A lone phenylalanine, set in a loop beside a helix, was the landmark of the site we are about to explore. It belonged to our target, a HicB-like antitoxin domain-containing protein from Negativicutes, and the binder facing it was a nanobody.

Here is the target: MSKYAFPAIFRWDEEEQVYDVTFPDIENCFTAGENQPEALENAADALALILCDMEDEHAVIPLPAPLDTLSAGEKGFVSLVAADTDAYREIIERENNPIKYARKQAGLNIKMLAELLGAPYRTVQEWNAGRRLPPPWVQRLIVEKIEANA

And here is the starting nanobody: EVQLVESGGGLVQPGGSLRLSCAASGRTDSIKNMAWYRQAPGKGRELVAGISIKGYTIYADSVKGRFTISRDNAKNTLYLQMNSLRPEDTAVYYCAATRLYLGKYGFPYPNLMDYWGQGTLVTVSS

A model of the two together, with the target as the first chain:
């Protein structure tokens, strides 16, 4: 199972002017956001992180509590938050090495990528290993070239 | 509980490089996320870079492309490789860690960090 939904409690912190986010069923999963959209996005990210760790540790993942049993206080709210651990793992792979991720998605081996880019094989090999990566803007251009060829 | 000890700070010329280290000791199996913050004179403490237990990283815009955060979970050590240093990078750099699963976007909120190091001074000047 890689798809989950858990209720989260979004409590407004007047002093810090943020929503503090907790999950009643999942201890040590906490985040915050300056407004509702940011808090919801941050909650999904934090939930996916802890669920990935629970899956890796083979921990028992709890059942979610019913939403109607929860309260967030005067200015807060309660909402279901979804997470997909497979999708989150893909996000981590893509963020850590966009060139390698794009290469794999396009079905290219390192030699084919080097030929596509007109780049030395050794240079592409280093990039694939996460070493000596070019600046982010160059990485984006390389990814665009790879994706256009898929 | 958890102790964090920074090292690697010092004086460096503009354009130079430094590598900061932060060794964690004690109950380190409870640490989920780690980060580097910095505080320049007269300014608040700001995020430099963060890394989750799953390797997801975030960087302040001012350091993207120049700094690289990494962690060695087996050694319980956090690193910050700082390249192309500028005078505005001058600050006390703090290692921080938390038992919370913060997600990527929780790092800008330093109040969520459980443990802090004492800081290491980085000075970038001619």
């Amino acid at each position: 199972m890689s798809k989950y939904a858990f209720p989260a409690i979004f409590r407004w912190d007047e002093e810090e002017q943020v929503y503090d986010v907790t999950f009643p069923d999942i201890e040590n999963c906490f985040t915050a956001g300056e407004n509702q959209p940011e808090a919801l996005e941050n909650a999904a990210d934090a939930l996916a992180l802890i669920l990935c760790d629970m899956e890796d540790e083979h921990a028992v993942i709890p059942l979610p509590a019913p939403l109607d049993t929860l309260s967030a206080g005067e200015k807060g709210f309660v909402s279901l938050v979804a997470a997909d651990t497979d999708a989150y793992r893909e996000i981590i792979e893509r963020e850590n090495n966009p060139i390698k991720y794009a290469r794999k998605q396009a079905g290219l081996n390192i030699k084919m990528l080097a030929e596509l880019l007109g780049a030395p094989y050794r240079t592409v090999q280093e990039w694939n290993a996460g070493r000596r990566l070019p600046p982010p803007w160059v990485q984006r251009l390389i990814v665009e070239k790879i994706e256009a060829n898929a | 509980e958890v102790q964090l000890v920074e090292s690697g700070g010092g004086l460096v010329q503009p354009g130079g490089s430094l590598r900061l280290s932060c060794a964690a000791s004690g109950r380190t199996d409870s640490i989920k996320n780690m980060a580097w913050y910095r505080q320049a004179p007269g300014k608040g403490r700001e995020l430099v870079a963060g890394i989750s237990i799953k390797g997801y990283t975030i960087y302040a815009d001012s350091v993207k492309g120049r700094f690289t955060i990494s962690r060695d979970n087996a050694k319980n050590t956090l690193y910050l490789q700082m390249n192309s240093l500028r005078p505005e990078d001058t600050a006390v750099y703090y290692c921080a860690a938390t038992r919370l699963y913060l997600g990527k976007y929780g790092f800008p909120y330093p109040n969520l960090m459980d443990y802090w190091g004492q800081g290491t001074l980085v000075t970038v000047s001619s």

Every structure and binding change that follows was computed, and none was measured. Numbering runs sequentially along each chain, without an antibody scheme.

That phenylalanine was F30. At the start, the binder's CDR3 laid L100 and L112 against it, while Y101 paired backbones with target N28 and F30 and hydrogen-bonded to D53 on the target helix. From CDR2, K54 formed salt bridges with target D53 and D56.

## Variant 1: Y105L

The Y105L variant looked, in the prediction, like a better binder than the starting design. In CDR3, tyrosine had rested on target N42, whereas leucine reached E41 as well, perhaps fitting that surface more closely. This became the running best.

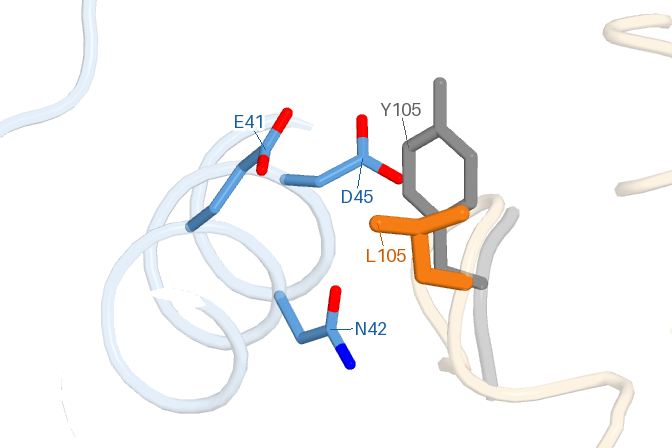
Y105L, with the old side chain gray, the new one orange, and target E41, N42 and D45 blue. Throughout, dashed lines are the polar contacts of just the one model drawn; the text counts only contacts that most of the models share.

## Variant 2: K32G, I53R, L100V, L105I

The variant carrying K32G, I53R, L100V and L105I lost predicted affinity and was dropped. Binder L100 had leaned on target N28 and F30, and L105 on target E41 and N42, while K32 and I53 only grazed the helix. No reliable pose emerged, so the cause stayed open.

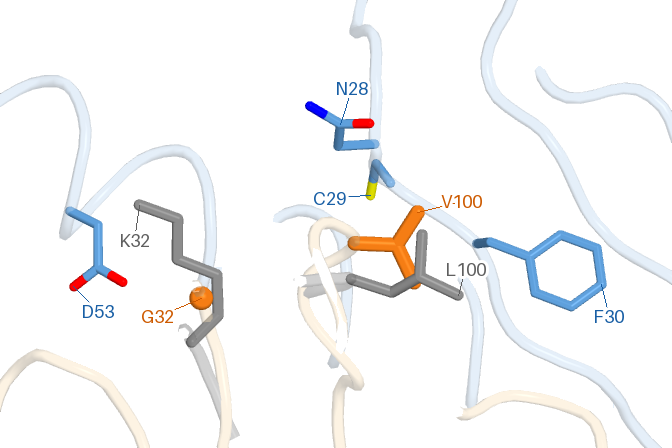
L100V and K32G, with target N28, F30 and D53.

## Variant 3: I53R, Y56R, Y101F

Introduced into the running best, I53R, Y56R and Y101F produced a predicted loss in binding. Binder Y56 had hydrogen-bonded to target E95, and Y101 to target D53. Phenylalanine lacks the hydroxyl for such a bond, but with the binder's placement uncertain, that explanation remained a guess.

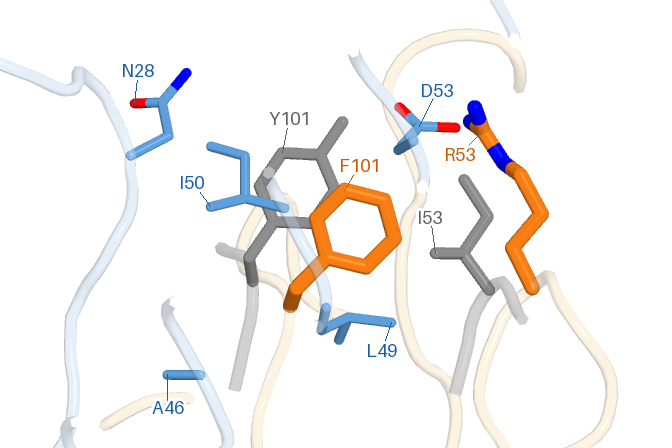
Y101F and I53R, laid onto the earlier pose, near target L49, I50 and D53.

## Variant 4: Y56R, L100N, L105D, Y109R

Together, Y56R, L100N, L105D and Y109R increased the binder's predicted affinity, and all were carried forward. In CDR2, Y56 had contacted target I92 and E95. Arginine formed salt bridges with target D45 and E95 while lying against Y88 and I92, a natural use of its charged tip and long stem.

The edited CDR3 positions all gave up contacts: N100 only brushed target N28, D105 kept just N42, and R109 lost tyrosine's hydrogen bond to target E38. That pointed toward R56, although this variant alone could not assign credit.

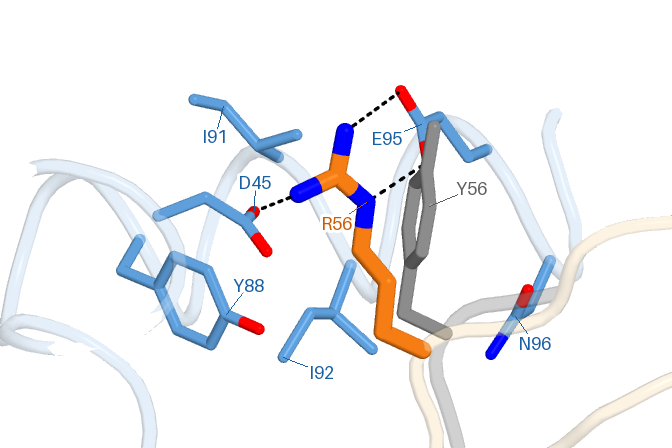
Y56R, with target D45, Y88, I92 and E95.

## Variant 5: I53V, K54E, N100P, G103P

With I53V, K54E, N100P and G103P, the modelled nanobody looked like a far worse binder than the running best. There was no trustworthy pose to inspect. Still, binder K54 had paired with target D53 and D56, which would likely repel glutamate, and the prolines may have distorted CDR3.

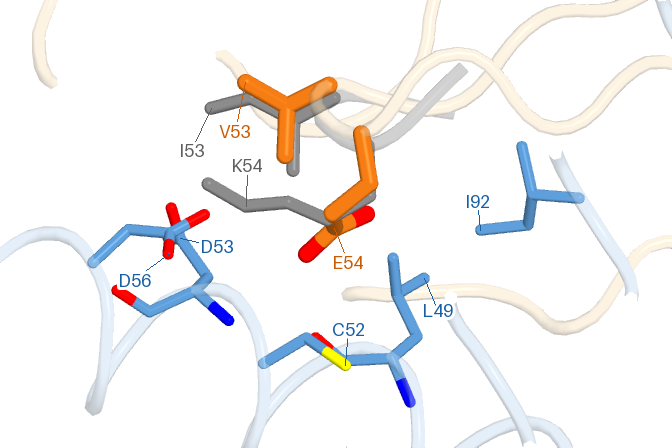
K54E and I53V, laid onto the earlier pose, near target L49, D53 and D56.

## Variant 6: R56G, Y101F, D105P

The R56G, Y101F and D105P variant lost a great deal of predicted affinity. Glycine surrendered the salt bridges to target D45 and E95. Phenylalanine preserved the backbone pairing but lost the hydrogen bond to target D53, and proline loosened the contact with target N42. Any of these could have contributed.

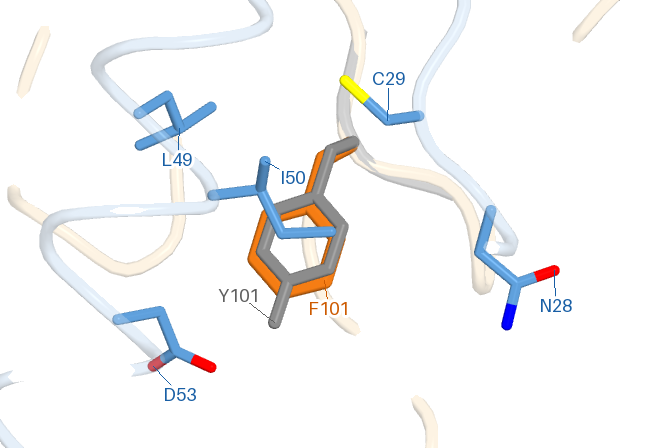
Y101F, with target N28, L49, I50 and D53.

## Variant 7: R56Y

On its own, R56Y produced a loss in computed binding. The restored tyrosine still lay against target I92, but the contacts with D45, E95 and Y88 were gone. Here we had a clean comparison, suggesting that this position benefited from a positive charge within reach of those acids. R56 stayed.

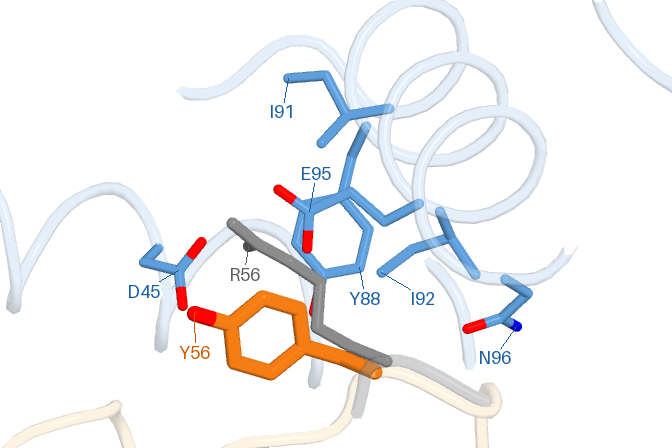
R56Y, with target D45, Y88, I92 and E95.

## Variant 8: K54R, P108R, R109K

Within the binder, K54R, P108R and R109K increased predicted affinity, giving a new running best. Like lysine, R54 bridged to target D53 and D56, but it added packing against I92 and a backbone hydrogen bond to N96, despite approaching the target's positive R89.

Binder R109 had merely skimmed target A32, whereas K109 formed salt bridges with target D13 and D20. Position 108 made no lasting contact either way. The gain plausibly came from positions 54 and 109, in unknown shares.

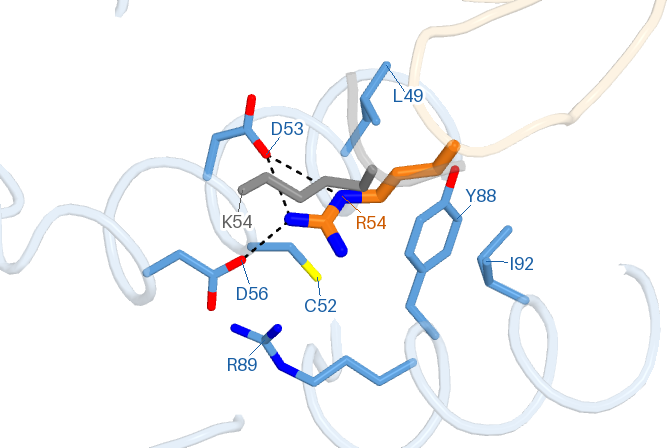
K54R, with target D53, D56, R89 and I92.

## Variant 9: S52V, N100K, K109Y

The S52V, N100K and K109Y variant was predicted to bind worse than the running best. Binder V52 lost a faint touch on target L49, and K100 stayed against F30. Y109 packed along the target's strands and hydrogen-bonded to E34 and E38, but abandoned the salt bridges to D13 and D20, possibly a poor trade.

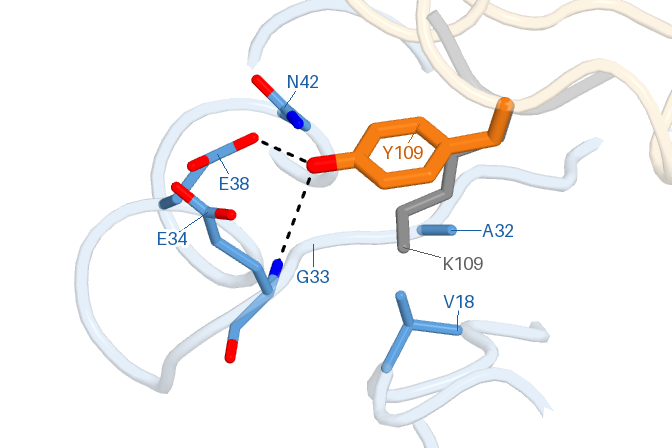
K109Y, with the old binder laid onto the new pose, near target V18, A32, E34 and E38.

## Variant 10: I53K, R56N, K104Y, G106T

The variant with I53K, R56N, K104Y and G106T lost modelled affinity, and it docked differently. Binder K53 found target E16, N56 left target D45 and E95 for D20 and F30, and T106 lost glycine's backbone bond to target T31. Binder Y104 settled where Y101 had been. Apparently the new arrangement did not repay what was lost.

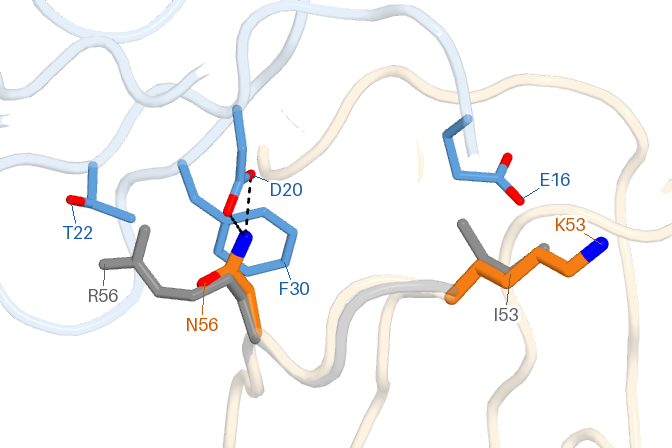
R56N and I53K, with the old binder laid onto the new pose, near target E16, D20 and F30.

## Variant 11: R54Q

Introduced into the running best, R54Q weakened predicted binding. Glutamine still lay on target L49 and C52 and hydrogen-bonded to D56, but arginine's salt bridges and its reach to I92 and N96 disappeared. A shorter, neutral side chain seemed an incomplete substitute beside these acids.

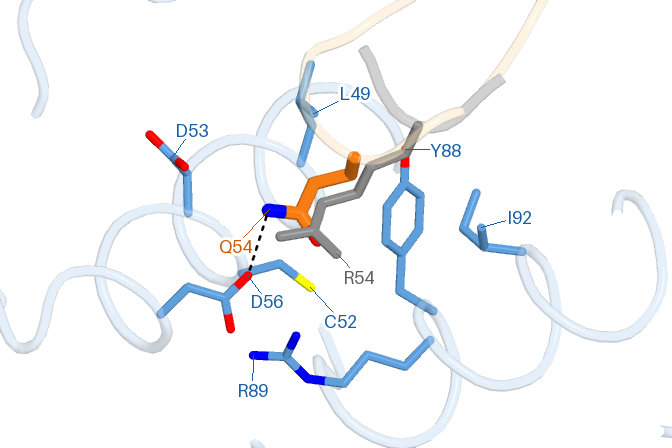
R54Q, with target L49, C52, D53 and D56.

## Variant 12: N100I, L102I, G103V, K109N

The edits N100I, L102I, G103V and K109N left predicted affinity about the same, and were not kept. Binder N109 lost the salt bridges to target D13 and D20, and I102 eased off F30. Meanwhile, binder I100 added target N28, and V103 nestled against target T31, N42, D45 and A46. The new packing may have offset the losses.

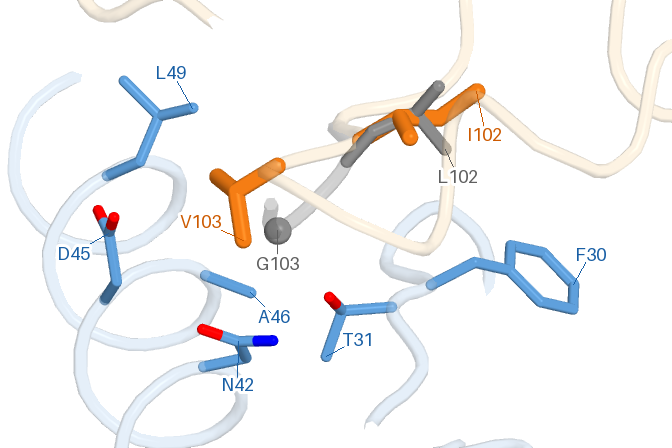
G103V and L102I, with target F30, T31, N42, D45 and A46.

## Variant 13: N100L, K109N, L112N

The N100L, K109N and L112N variant looked, by computation, like a far worse binder. Position 109 again lost its salt bridges, and L100 shifted from target F30 to N28. Binder N112 still met F30, but a polar amide is probably a poorer partner than leucine for that ring. The separate costs were unknown.

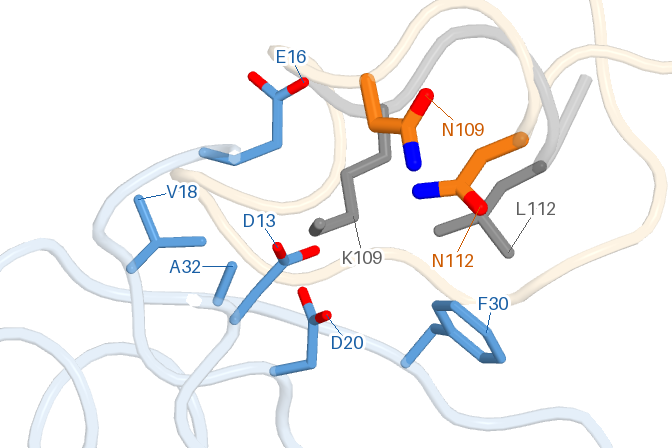
K109N and L112N, with target D13, D20 and F30.

## Variant 14: L102V, G106A

The L102V and G106A variant lost predicted affinity. The shorter valine scarcely reached target F30, where leucine had rested. Alanine touched target T31 but lost glycine's backbone hydrogen bond to it, as did binder G103. Perhaps even a methyl group disturbed this close approach, although the edits were not separated.

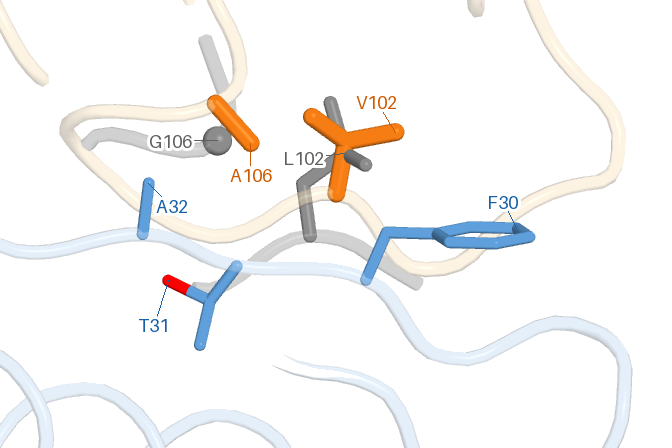
G106A and L102V, with target F30, T31 and A32.

## Variant 15: N100P

By itself, N100P produced a large loss in predicted binding. The contacts hardly explained it, since proline kept target F30 and added N28, though binder R54 slipped off target I92. Proline restricts the backbone and removes its amide hydrogen, which may have strained the loop beside binder Y101.

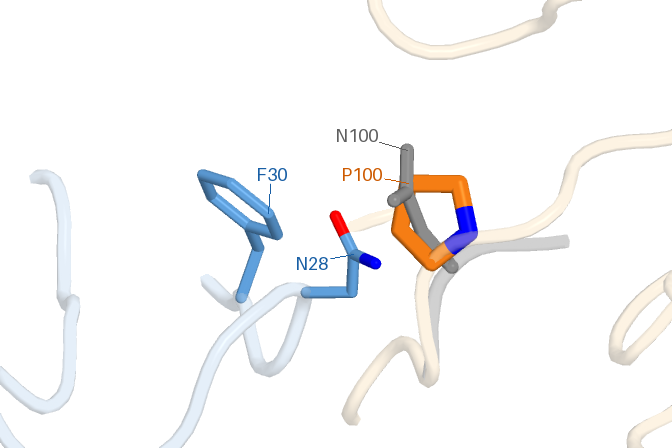
N100P, with target N28 and F30.

## Variant 16: N33A, K104R

Within the binder, N33A and K104R increased predicted affinity, and both were kept. In CDR1, alanine gave up asparagine's slight contact with target L49. In CDR3, arginine only brushed target T31, N42 and D45, just as lysine had. The contacts did not account for this gain.

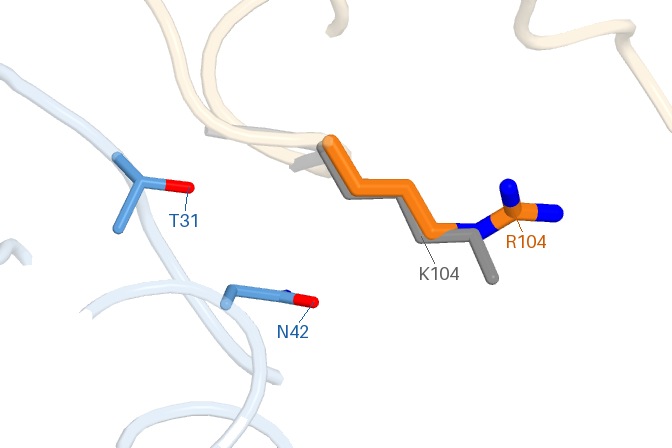
K104R, with target T31 and N42.

## Variant 17: K32G, K109Q

The K32G and K109Q variant was predicted to be a far worse binder than the running best. Glycine erased CDR1's salt bridge to target D53, while glutamine replaced the bridges to target D13 and D20 with a hydrogen bond to D20. Removing charge from separate parts of the interface probably compounded the cost.

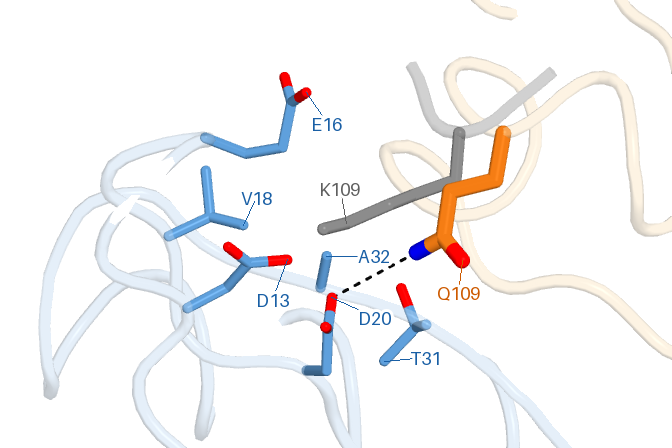
K109Q, with target D13, V18 and D20.

## What this target wants

The best design overall was variant 16, predicted to bind far better than the start. It carried N33A, K54R, Y56R, L100N, K104R, Y105D, P108R and Y109K.

Here is its sequence: EVQLVESGGGLVQPGGSLRLSCAASGRTDSIKAMAWYRQAPGKGRELVAGISIRGRTIYADSVKGRFTISRDNAKNTLYLQMNSLRPEDTAVYYCAATRNYLGRDGFRKPNLMDYWGQGTLVTVSS

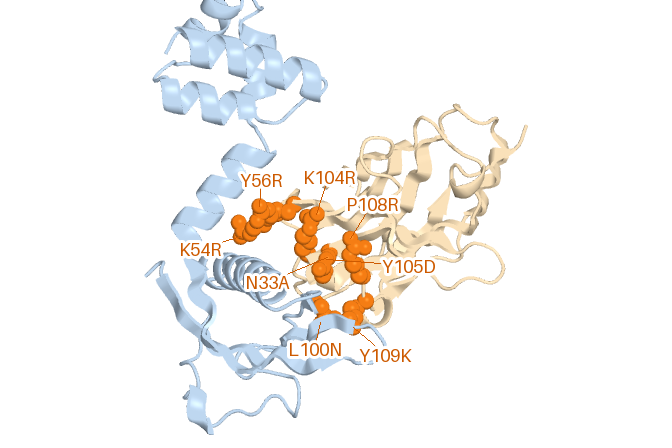
The final complex, with the target pale blue, the binder pale orange, and side chains that differ from the start as orange spheres.

So what did the predictions favor? Above all, they favored long, positive side chains facing the target's acids. Single edits supported binder R54, against target D53 and D56, and binder R56, against target D45 and E95. Lysines at binder positions 32 and 109 fitted the same picture, though their evidence came from combined edits.

In the middle of the site, the favored designs kept binder Y101, its backbone paired with the target's loop and its hydroxyl available to D53. They also kept hydrophobic L112 on target F30, and glycines at binder positions 103 and 106 bonded to target T31.

The predictions argued against neutralizing or reversing the CDR2 charges, against proline at binder position 100 and, less directly, against trimming L102 or making L112 polar beside the target's phenylalanine.